Researcher: The target is a DUF4878 domain-containing protein from Bacteroides ovatus, possibly just one domain of it, and the binder is a 93-residue minibinder.

Target sequence: MKRFTLLSLFLMTVLFIGCSDSNSNPAKVAEKFTKAYYKGDFDTCNSLLEKEKFTPSKDMSEMEKEAFKEMKKNLDEMKYVITPDNEDNVVEEDYYETTFIITSKKDADLKDKFNVSVEKGDDNKWRVTDFDID

Starting binder: NKEIIELIIELLEELQEKLPNPGENPELAKELEKIIQEFKKAKDDDKKILEVRRKLVKILKKYKKKESFSKSVRMIIMRILFVAHPMKFVIVQ

Predicted starting complex, target first:
């Protein structure tokens, strides 16, 4: 399985330092991941994952590169709006879970949910470990 | 979305390789093989592709929380779900 490099992990660490409430706040990690996902900003998504989980490494095949390019185009075109649903958050010392409501001005009937789980690693940084989409 | 489907098939084949002994998870192994063949048969039929995607998502959501699966198996399942989600919104709606 190919994975993102140490550079992606380093950038996440730098962002955390430069933005003092970034990876130390699990609610902001969940929000940033969800907003990035629904814009097709997979580089940001990967920087927030428990290292190298969801997308292939830098040596992607041409087929993989085209697939992710198409995914980004498809997601970005919908202009999704991400709103907290805050009714059933799980808040624990090393675990955080929340749900976002997903809507789009391009489809008034679209209303979907995106559940995100975030866990604190041994380095005291919060990273996304799971999501549940329909 | 030909490229997205090819990626999903590749990930499904990787999942099949990483599953512990097929005898321990015969239902999942059978369902994955069926899903792969259904994607290959669907080709350019967007309606059929979306139906197969729905089946795939339902199957993998059932199994992603199975405690006996290793972290690497869970990772592949989550990658498949990550890739399959956009098909819901953009394939011929």
């Amino acid at each position: 399985m190919k994975r993102f490099t140490l550079l992606s992990l380093f950038l996440m660490t730098v962002l955390f330092i430069g933005c003092s409430d970034s990876n130390s706040n699990p609610a902001k990690v969940a929000e940033k991941f969800t907003k990035a996902y629904y814009k097709g900003d997979f580089d940001t998504c990967n920087s927030l994952l428990e290292k190298e989980k969801f997308t292939p490494s830098k040596d992607m095949s041409e087929m993989e590169k085209e697939a992710f390019k198409e995914m980004k185009k498809n997601l970005d075109e919908m202009k999704y709006v991400i709103t907290p649903d805050n009714e059933d958050n799980v808040v624990e010392e090393d675990y955080y879970e929340t749900t976002f409501i997903i809507t789009s001005k391009k489809d008034a009937d679209l209303k979907d949910k995106f559940n995100v789980s975030v866990e604190k690693g041994d380095d005291n940084k919060w990273r996304v470990t799971d999501f549940d989409i329909d | 979305n030909k490229e997205i489907i090819e990626l999903i098939i590749e990930l499904l084949e990787e999942l099949q390789e990483k599953l512990p002994n097929p005898g321990e998870n015969p239902e999942l192994a059978k369902e994955l093989e069926k899903i792969i063949q259904e994607f290959k048969k669907a080709k350019d039929d967007d309606k059929k592709i979306l139906e197969v995607r729905r089946k795939l998502v339902k199957i993998l959501k059932k199994y992603k929380k199975k405690e006996s699966f290793s972290k690497s198996v869970r990772m592949i399942i989550m990658r498949i779900l990550f890739v399959a989600h956009p098909m819901k919104f953009v394939i011929v709606q």

Where is the site?

Modeller: It spans target helices carrying Y37, F42 and the stretch from M63 to M78, a strand from D130 to I133, and nearby loops. The binder meets it with helices 1, 3 and 4. Every structure here, and every gain or loss, is a computed estimate rather than a measurement.

Researcher: In binder helix 4, R74 has no steady contact and M75 rests on target K53. What do R74E and M75S do to binding?

Modeller: Predicted binding weakens, and no reliable pose emerges. Serine may be too short to reach K53, though the charge reversal could also matter.

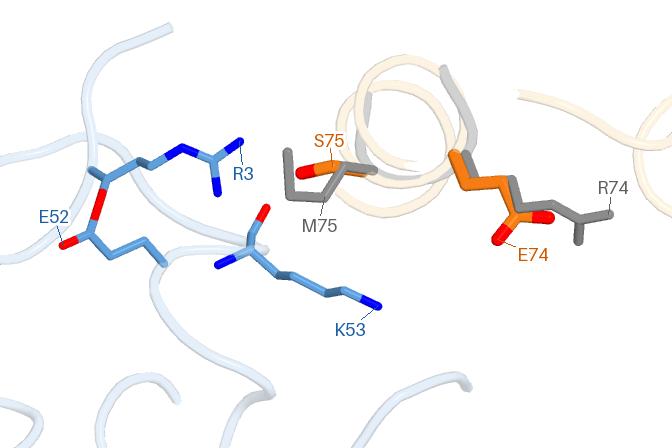
R74E and M75S overlaid on the earlier pose near target E52 and K53, with old side chains gray, new ones orange and target residues blue. The close-ups each come from a single predicted structure, whose polar contacts are dashed; the description keeps to bonds found in a majority of the models.

Researcher: Binder K71 forms a salt bridge with target E50, and L81 grazes F131. What is the prediction for K71S with L81F?

Modeller: Complex formation is strongly disfavoured, with the binder's placement uncertain. Serine cannot keep that charge pair, which may contribute.

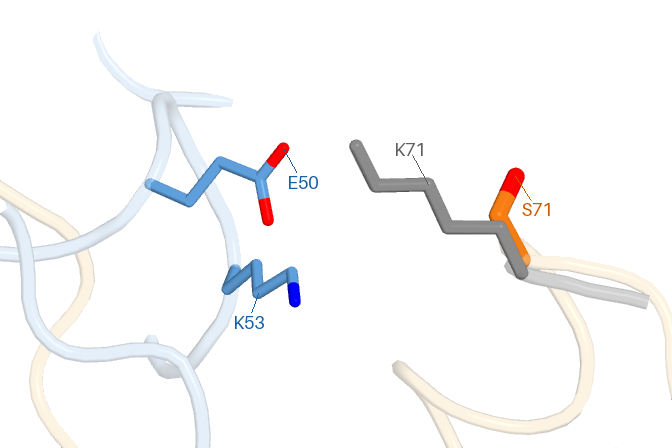
K71S on the earlier pose, beside target E50 and K53.

Researcher: Binder K61 pairs with target D132 and D134 and hydrogen-bonds to I133's backbone, while R79 lies against F54. Do K61R and R79F improve or spoil binding?

Modeller: They are predicted to spoil it badly, leaving no dependable pose. Arginine keeps the charge at 61, so I suspect position 79, but neither change is isolated.

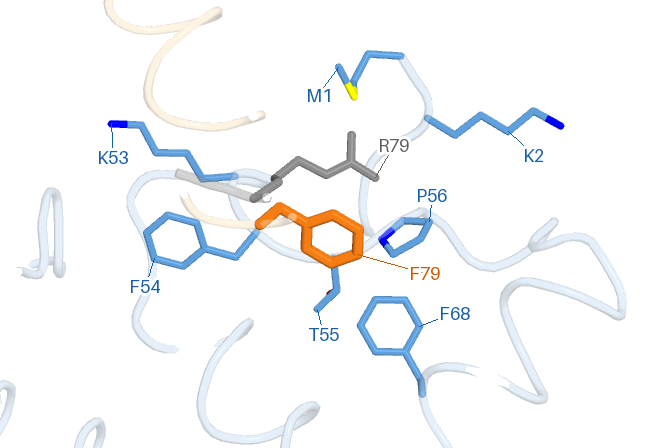
R79F on the earlier pose, near target K53, F54 and F68.

Researcher: Binder L7 touches target E64, A67 and F68, and F89 brushes Y80. Which way does binding move with L7K and F89Y?

Modeller: Sharply downward in the prediction, without a credible pose. Lysine may put a charge against a nonpolar patch.

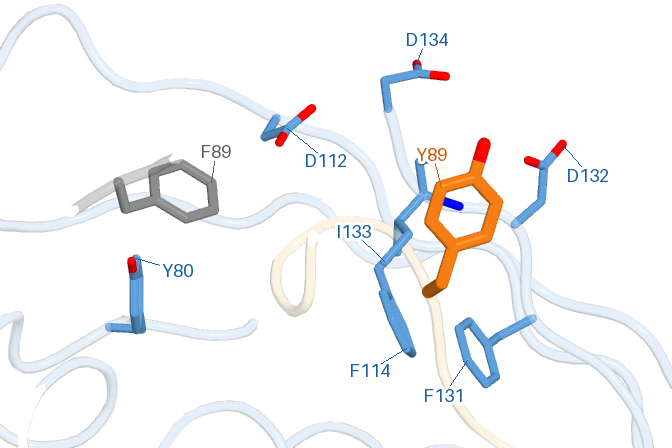
F89Y on the earlier pose, near target Y80 and F114.

Researcher: Binder E6 contacts target M63, while K64 bridges D130 and D132 and hydrogen-bonds to F131's backbone. What follows from E6W and K64H?

Modeller: Computed binding becomes much weaker, and the pose is unresolved. Histidine, shorter and mostly neutral, probably suits those aspartates poorly.

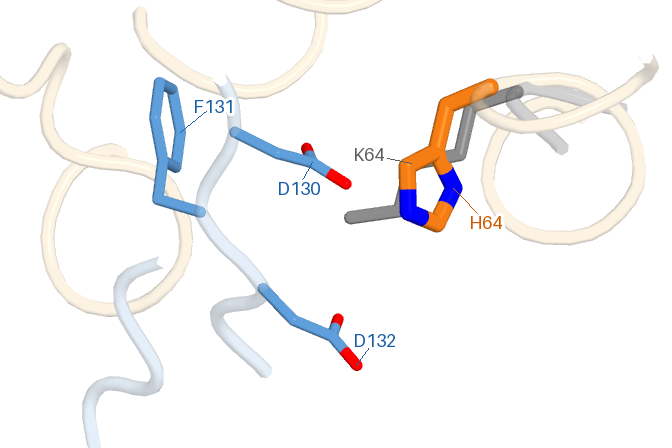
K64H on the earlier pose, beside target D130, F131 and D132.

Researcher: Binder M78 packs against target F54 and F131, and H85 against I133. How do M78E and H85M affect complex formation?

Modeller: It is predicted to be disfavoured, with no trustworthy pose. Burying glutamate between aromatic rings is probably costly.

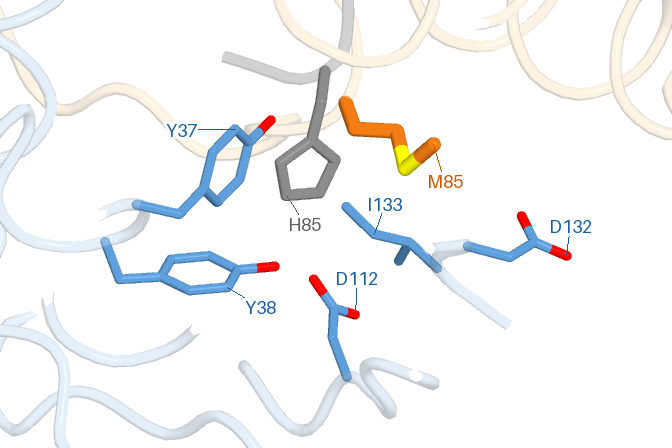
H85M near target Y37, D132 and I133.

Researcher: Do E6H and R79L, at the binder's contacts with target M63 and F54, help or harm?

Modeller: They are expected to do considerable harm, and placement is again uncertain. Both variants with a nonpolar residue at 79 lose ground, though each carries another change.

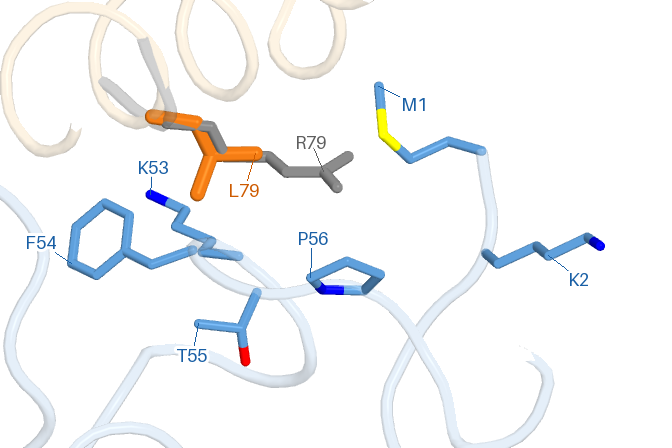
R79L on the earlier pose, near target K53, F54 and T55.

Researcher: Binder L7 sits against target E64, A67 and F68, and V83 against M71. Where do L7V and V83I take binding?

Modeller: Downward, by prediction, with no firm pose. Valine has less reach than leucine and favours helices less, which may loosen helix 1.

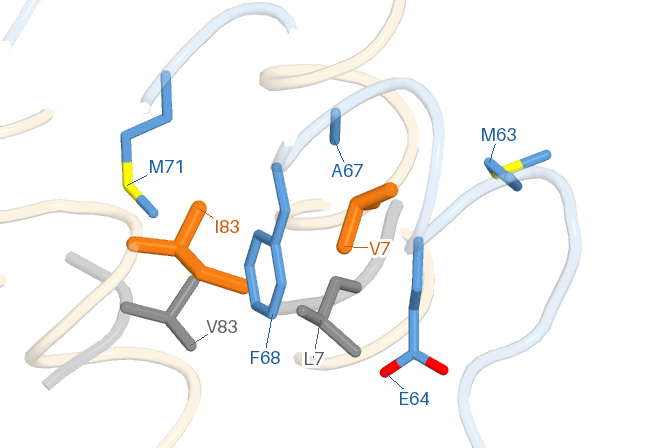
L7V and V83I near target A67, F68 and M71.

Researcher: What about L81V, at the binder's glancing contact with target F131, together with V83Q, facing M71?

Modeller: Predicted binding becomes far weaker, and no convincing pose forms. A polar amide may sit badly against methionine.

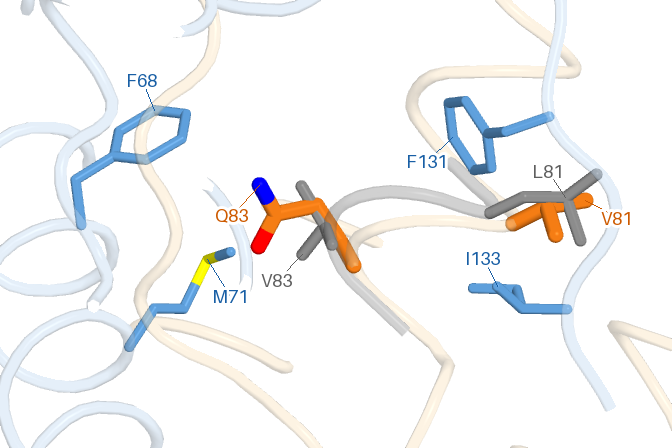
L81V and V83Q on the earlier pose, near target M71 and F131.

Researcher: Binder M75 meets target K53. F82 nestles among Y37, F42, F54, M71 and F131, its backbone hydrogen-bonded to Y37. What is predicted for M75R and F82L?

Modeller: The complex is disfavoured and its geometry unclear. Leucine may underfill the aromatic pocket, and arginine may repel K53. The starting binder remains the working design.

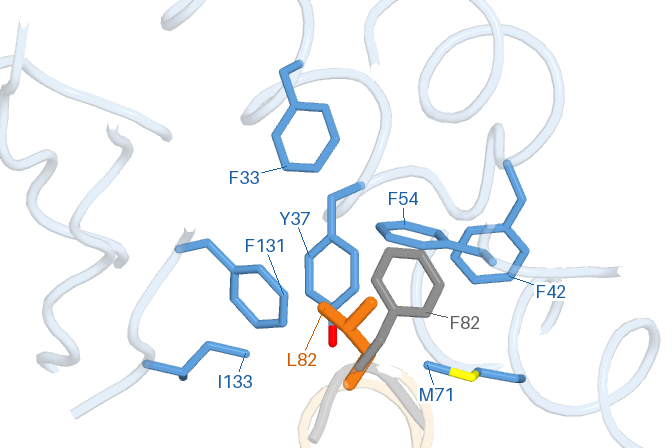
F82L among target Y37, F42, F54 and F131.

Researcher: Binder E3 touches target E66 and A67, and H85 touches I133. Do E3I and H85M improve or spoil binding?

Modeller: They improve predicted binding greatly, and this becomes the working design. I3 extends its packing to target M63 and E70, and M85 lies along F131, D132 and I133. Binder P86 gains Y37, and E10 no longer sits close to the like-charged E64. Broader packing and less repulsion probably help, though credit cannot be divided. H85M also appears in a losing variant, where M78E may outweigh it.

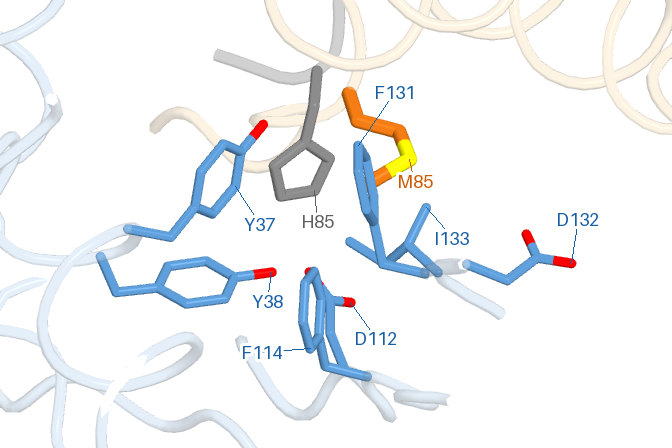
H85M beside target F131, D132 and I133.

Researcher: Binder I3 now covers target M63, E66, A67 and E70, and I4 covers A67, E70 and M71. Which way do I3V and I4A move binding?

Modeller: Steeply downward, as computed. V3 loses M63, and A4 packs only against M71. Backbone hydrogen bonds to E70 appear, but apparently cannot make up for the smaller side chains.

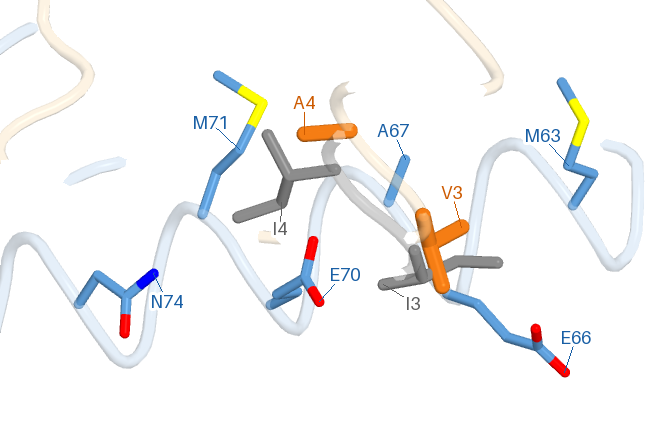
I3V and I4A facing target M63, A67, E70 and M71.

Researcher: Binder E10 rests on target M63, and K64 holds D130, D132 and F131's backbone. What consequence do E10F and K64F have?

Modeller: Modelled binding weakens. F10 still meets M63, but F64 merely skims E52. Binder K61 shifts to D130 and F131, abandoning D132 and I133. As with histidine, the acidic strand probably misses the lysine's charge.

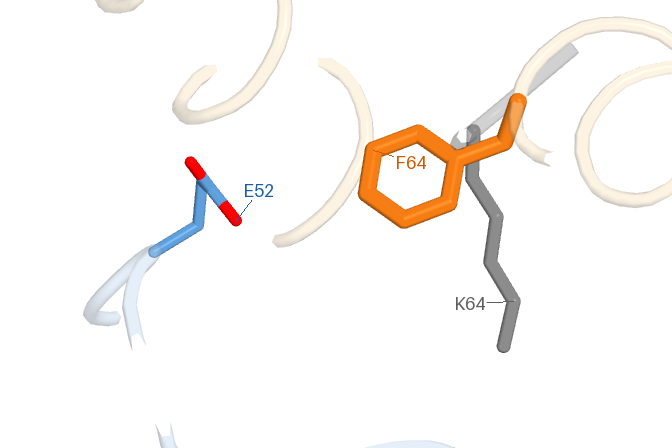
K64F near target E52, with the old binder overlaid on the new pose.

Researcher: Binder I4 lies on target A67, E70 and M71, and F82 now sits among Y37, F42, C45, F68 and F131. What is predicted for I4F and F82M?

Modeller: Complex formation is heavily disfavoured, with no reliable pose. A ring may crowd position 4, while methionine may fill the pocket less well than phenylalanine.

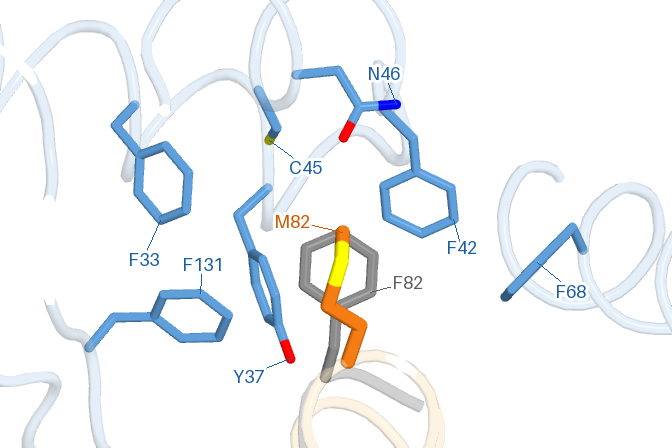
F82M among target Y37, F42, C45 and F131.

Researcher: The binder's loop residue K65 pairs with target D130, while R79 touches F54 and pairs with E64. Do K65L and R79K help or harm?

Modeller: They harm predicted binding severely. K79 keeps arginine's contacts, but L65 only brushes T129, and binder K64 loses D132. A weakened grip on the aspartates is the likelier cause, despite a new bridge from binder R74 to E52.

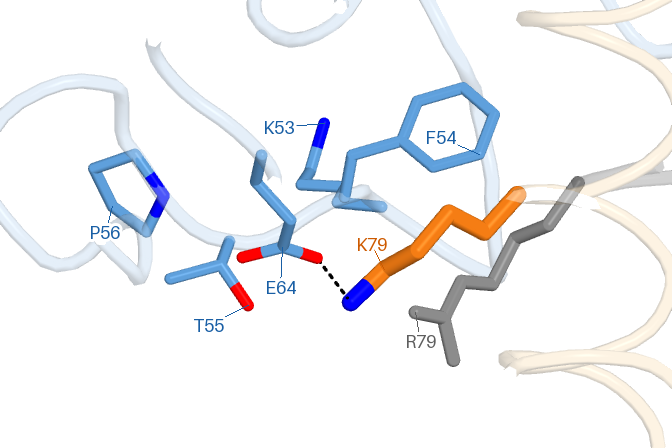
R79K near target F54 and E64.

Researcher: Binder M75 contacts target E52 and K53, and F82 occupies the aromatic pocket. Where do M75Q and F82L take binding?

Modeller: Far downward, in the model. Q75 keeps only E52. L82 retains Y37 and F42 and picks up F54, but loses C45, F68 and F131, again suggesting that the pocket prefers a ring.

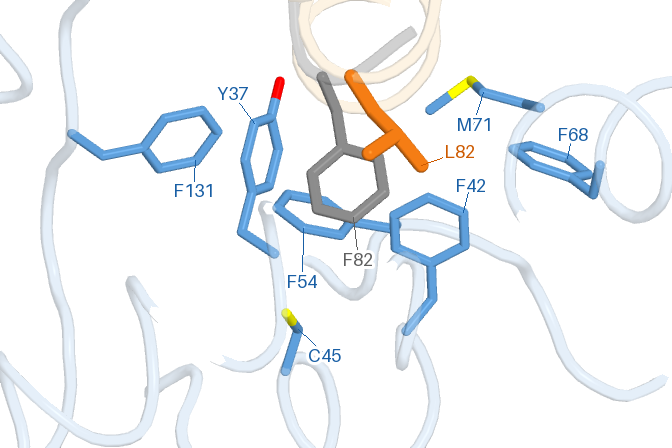
F82L among target Y37, F42, F54 and F68.

Researcher: Binder L7 touches target A67 and F68, and K88 forms a salt bridge with D107. What do L7Y and K88Y do?

Modeller: Predicted binding becomes stronger, and both are carried forward. Y7 adds packing against M63 and E64 and a hydrogen bond to E64. Y88 hydrogen-bonds to D107 and leans on L110. Tyrosine plausibly suits both spots because each offers nonpolar surface beside a carboxylate, though neither change is tested alone.

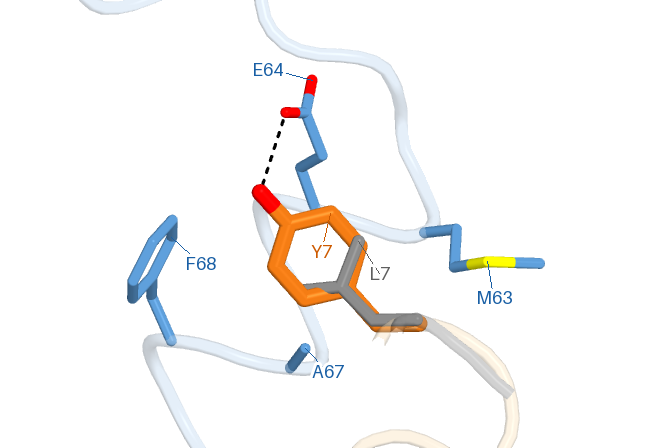
L7Y against target M63, E64, A67 and F68.

Researcher: Which design is best overall?

Modeller: That one, combining E3I, L7Y, H85M and K88Y. It has a confidently modelled interface and is predicted to bind far better than the start.

Final binder: NKIIIEYIIELLEELQEKLPNPGENPELAKELEKIIQEFKKAKDDDKKILEVRRKLVKILKKYKKKESFSKSVRMIIMRILFVAMPMYFVIVQ

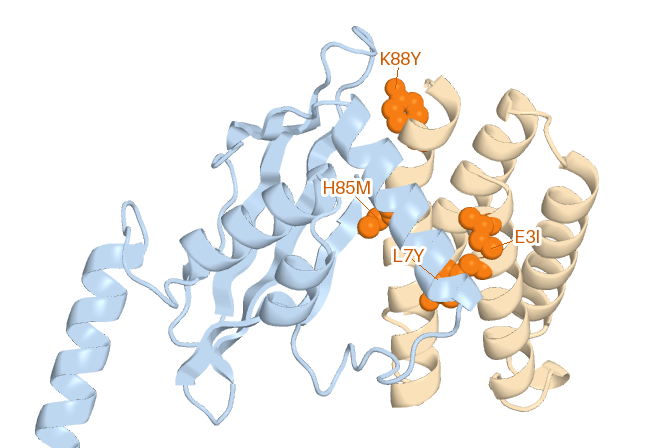
The final complex, with the target pale blue, the binder pale orange and side chains that differ from the start as orange spheres.

Researcher: What does this target want from a binder?

Modeller: Since the changes come in pairs, the preferences at each position are inferences. The predictions favour phenylalanine at binder position 82, in the pocket around target Y37, F42, F68 and F131, flanked by nonpolar M78, V83, M85 and P86. They favour isoleucines at 3 and 4 along the target helix bearing A67, and tyrosines at 7 and 88, able both to pack and to hydrogen-bond. Lysines at 61, 64 and 65 suit the acidic strand around D130 and D132, and R79 complements E64.

They argue against shrinking the helix 1 contacts, replacing the ring at 82, putting charged or polar groups at 78 or 83, and removing positive charges that face the target's aspartate-rich strand.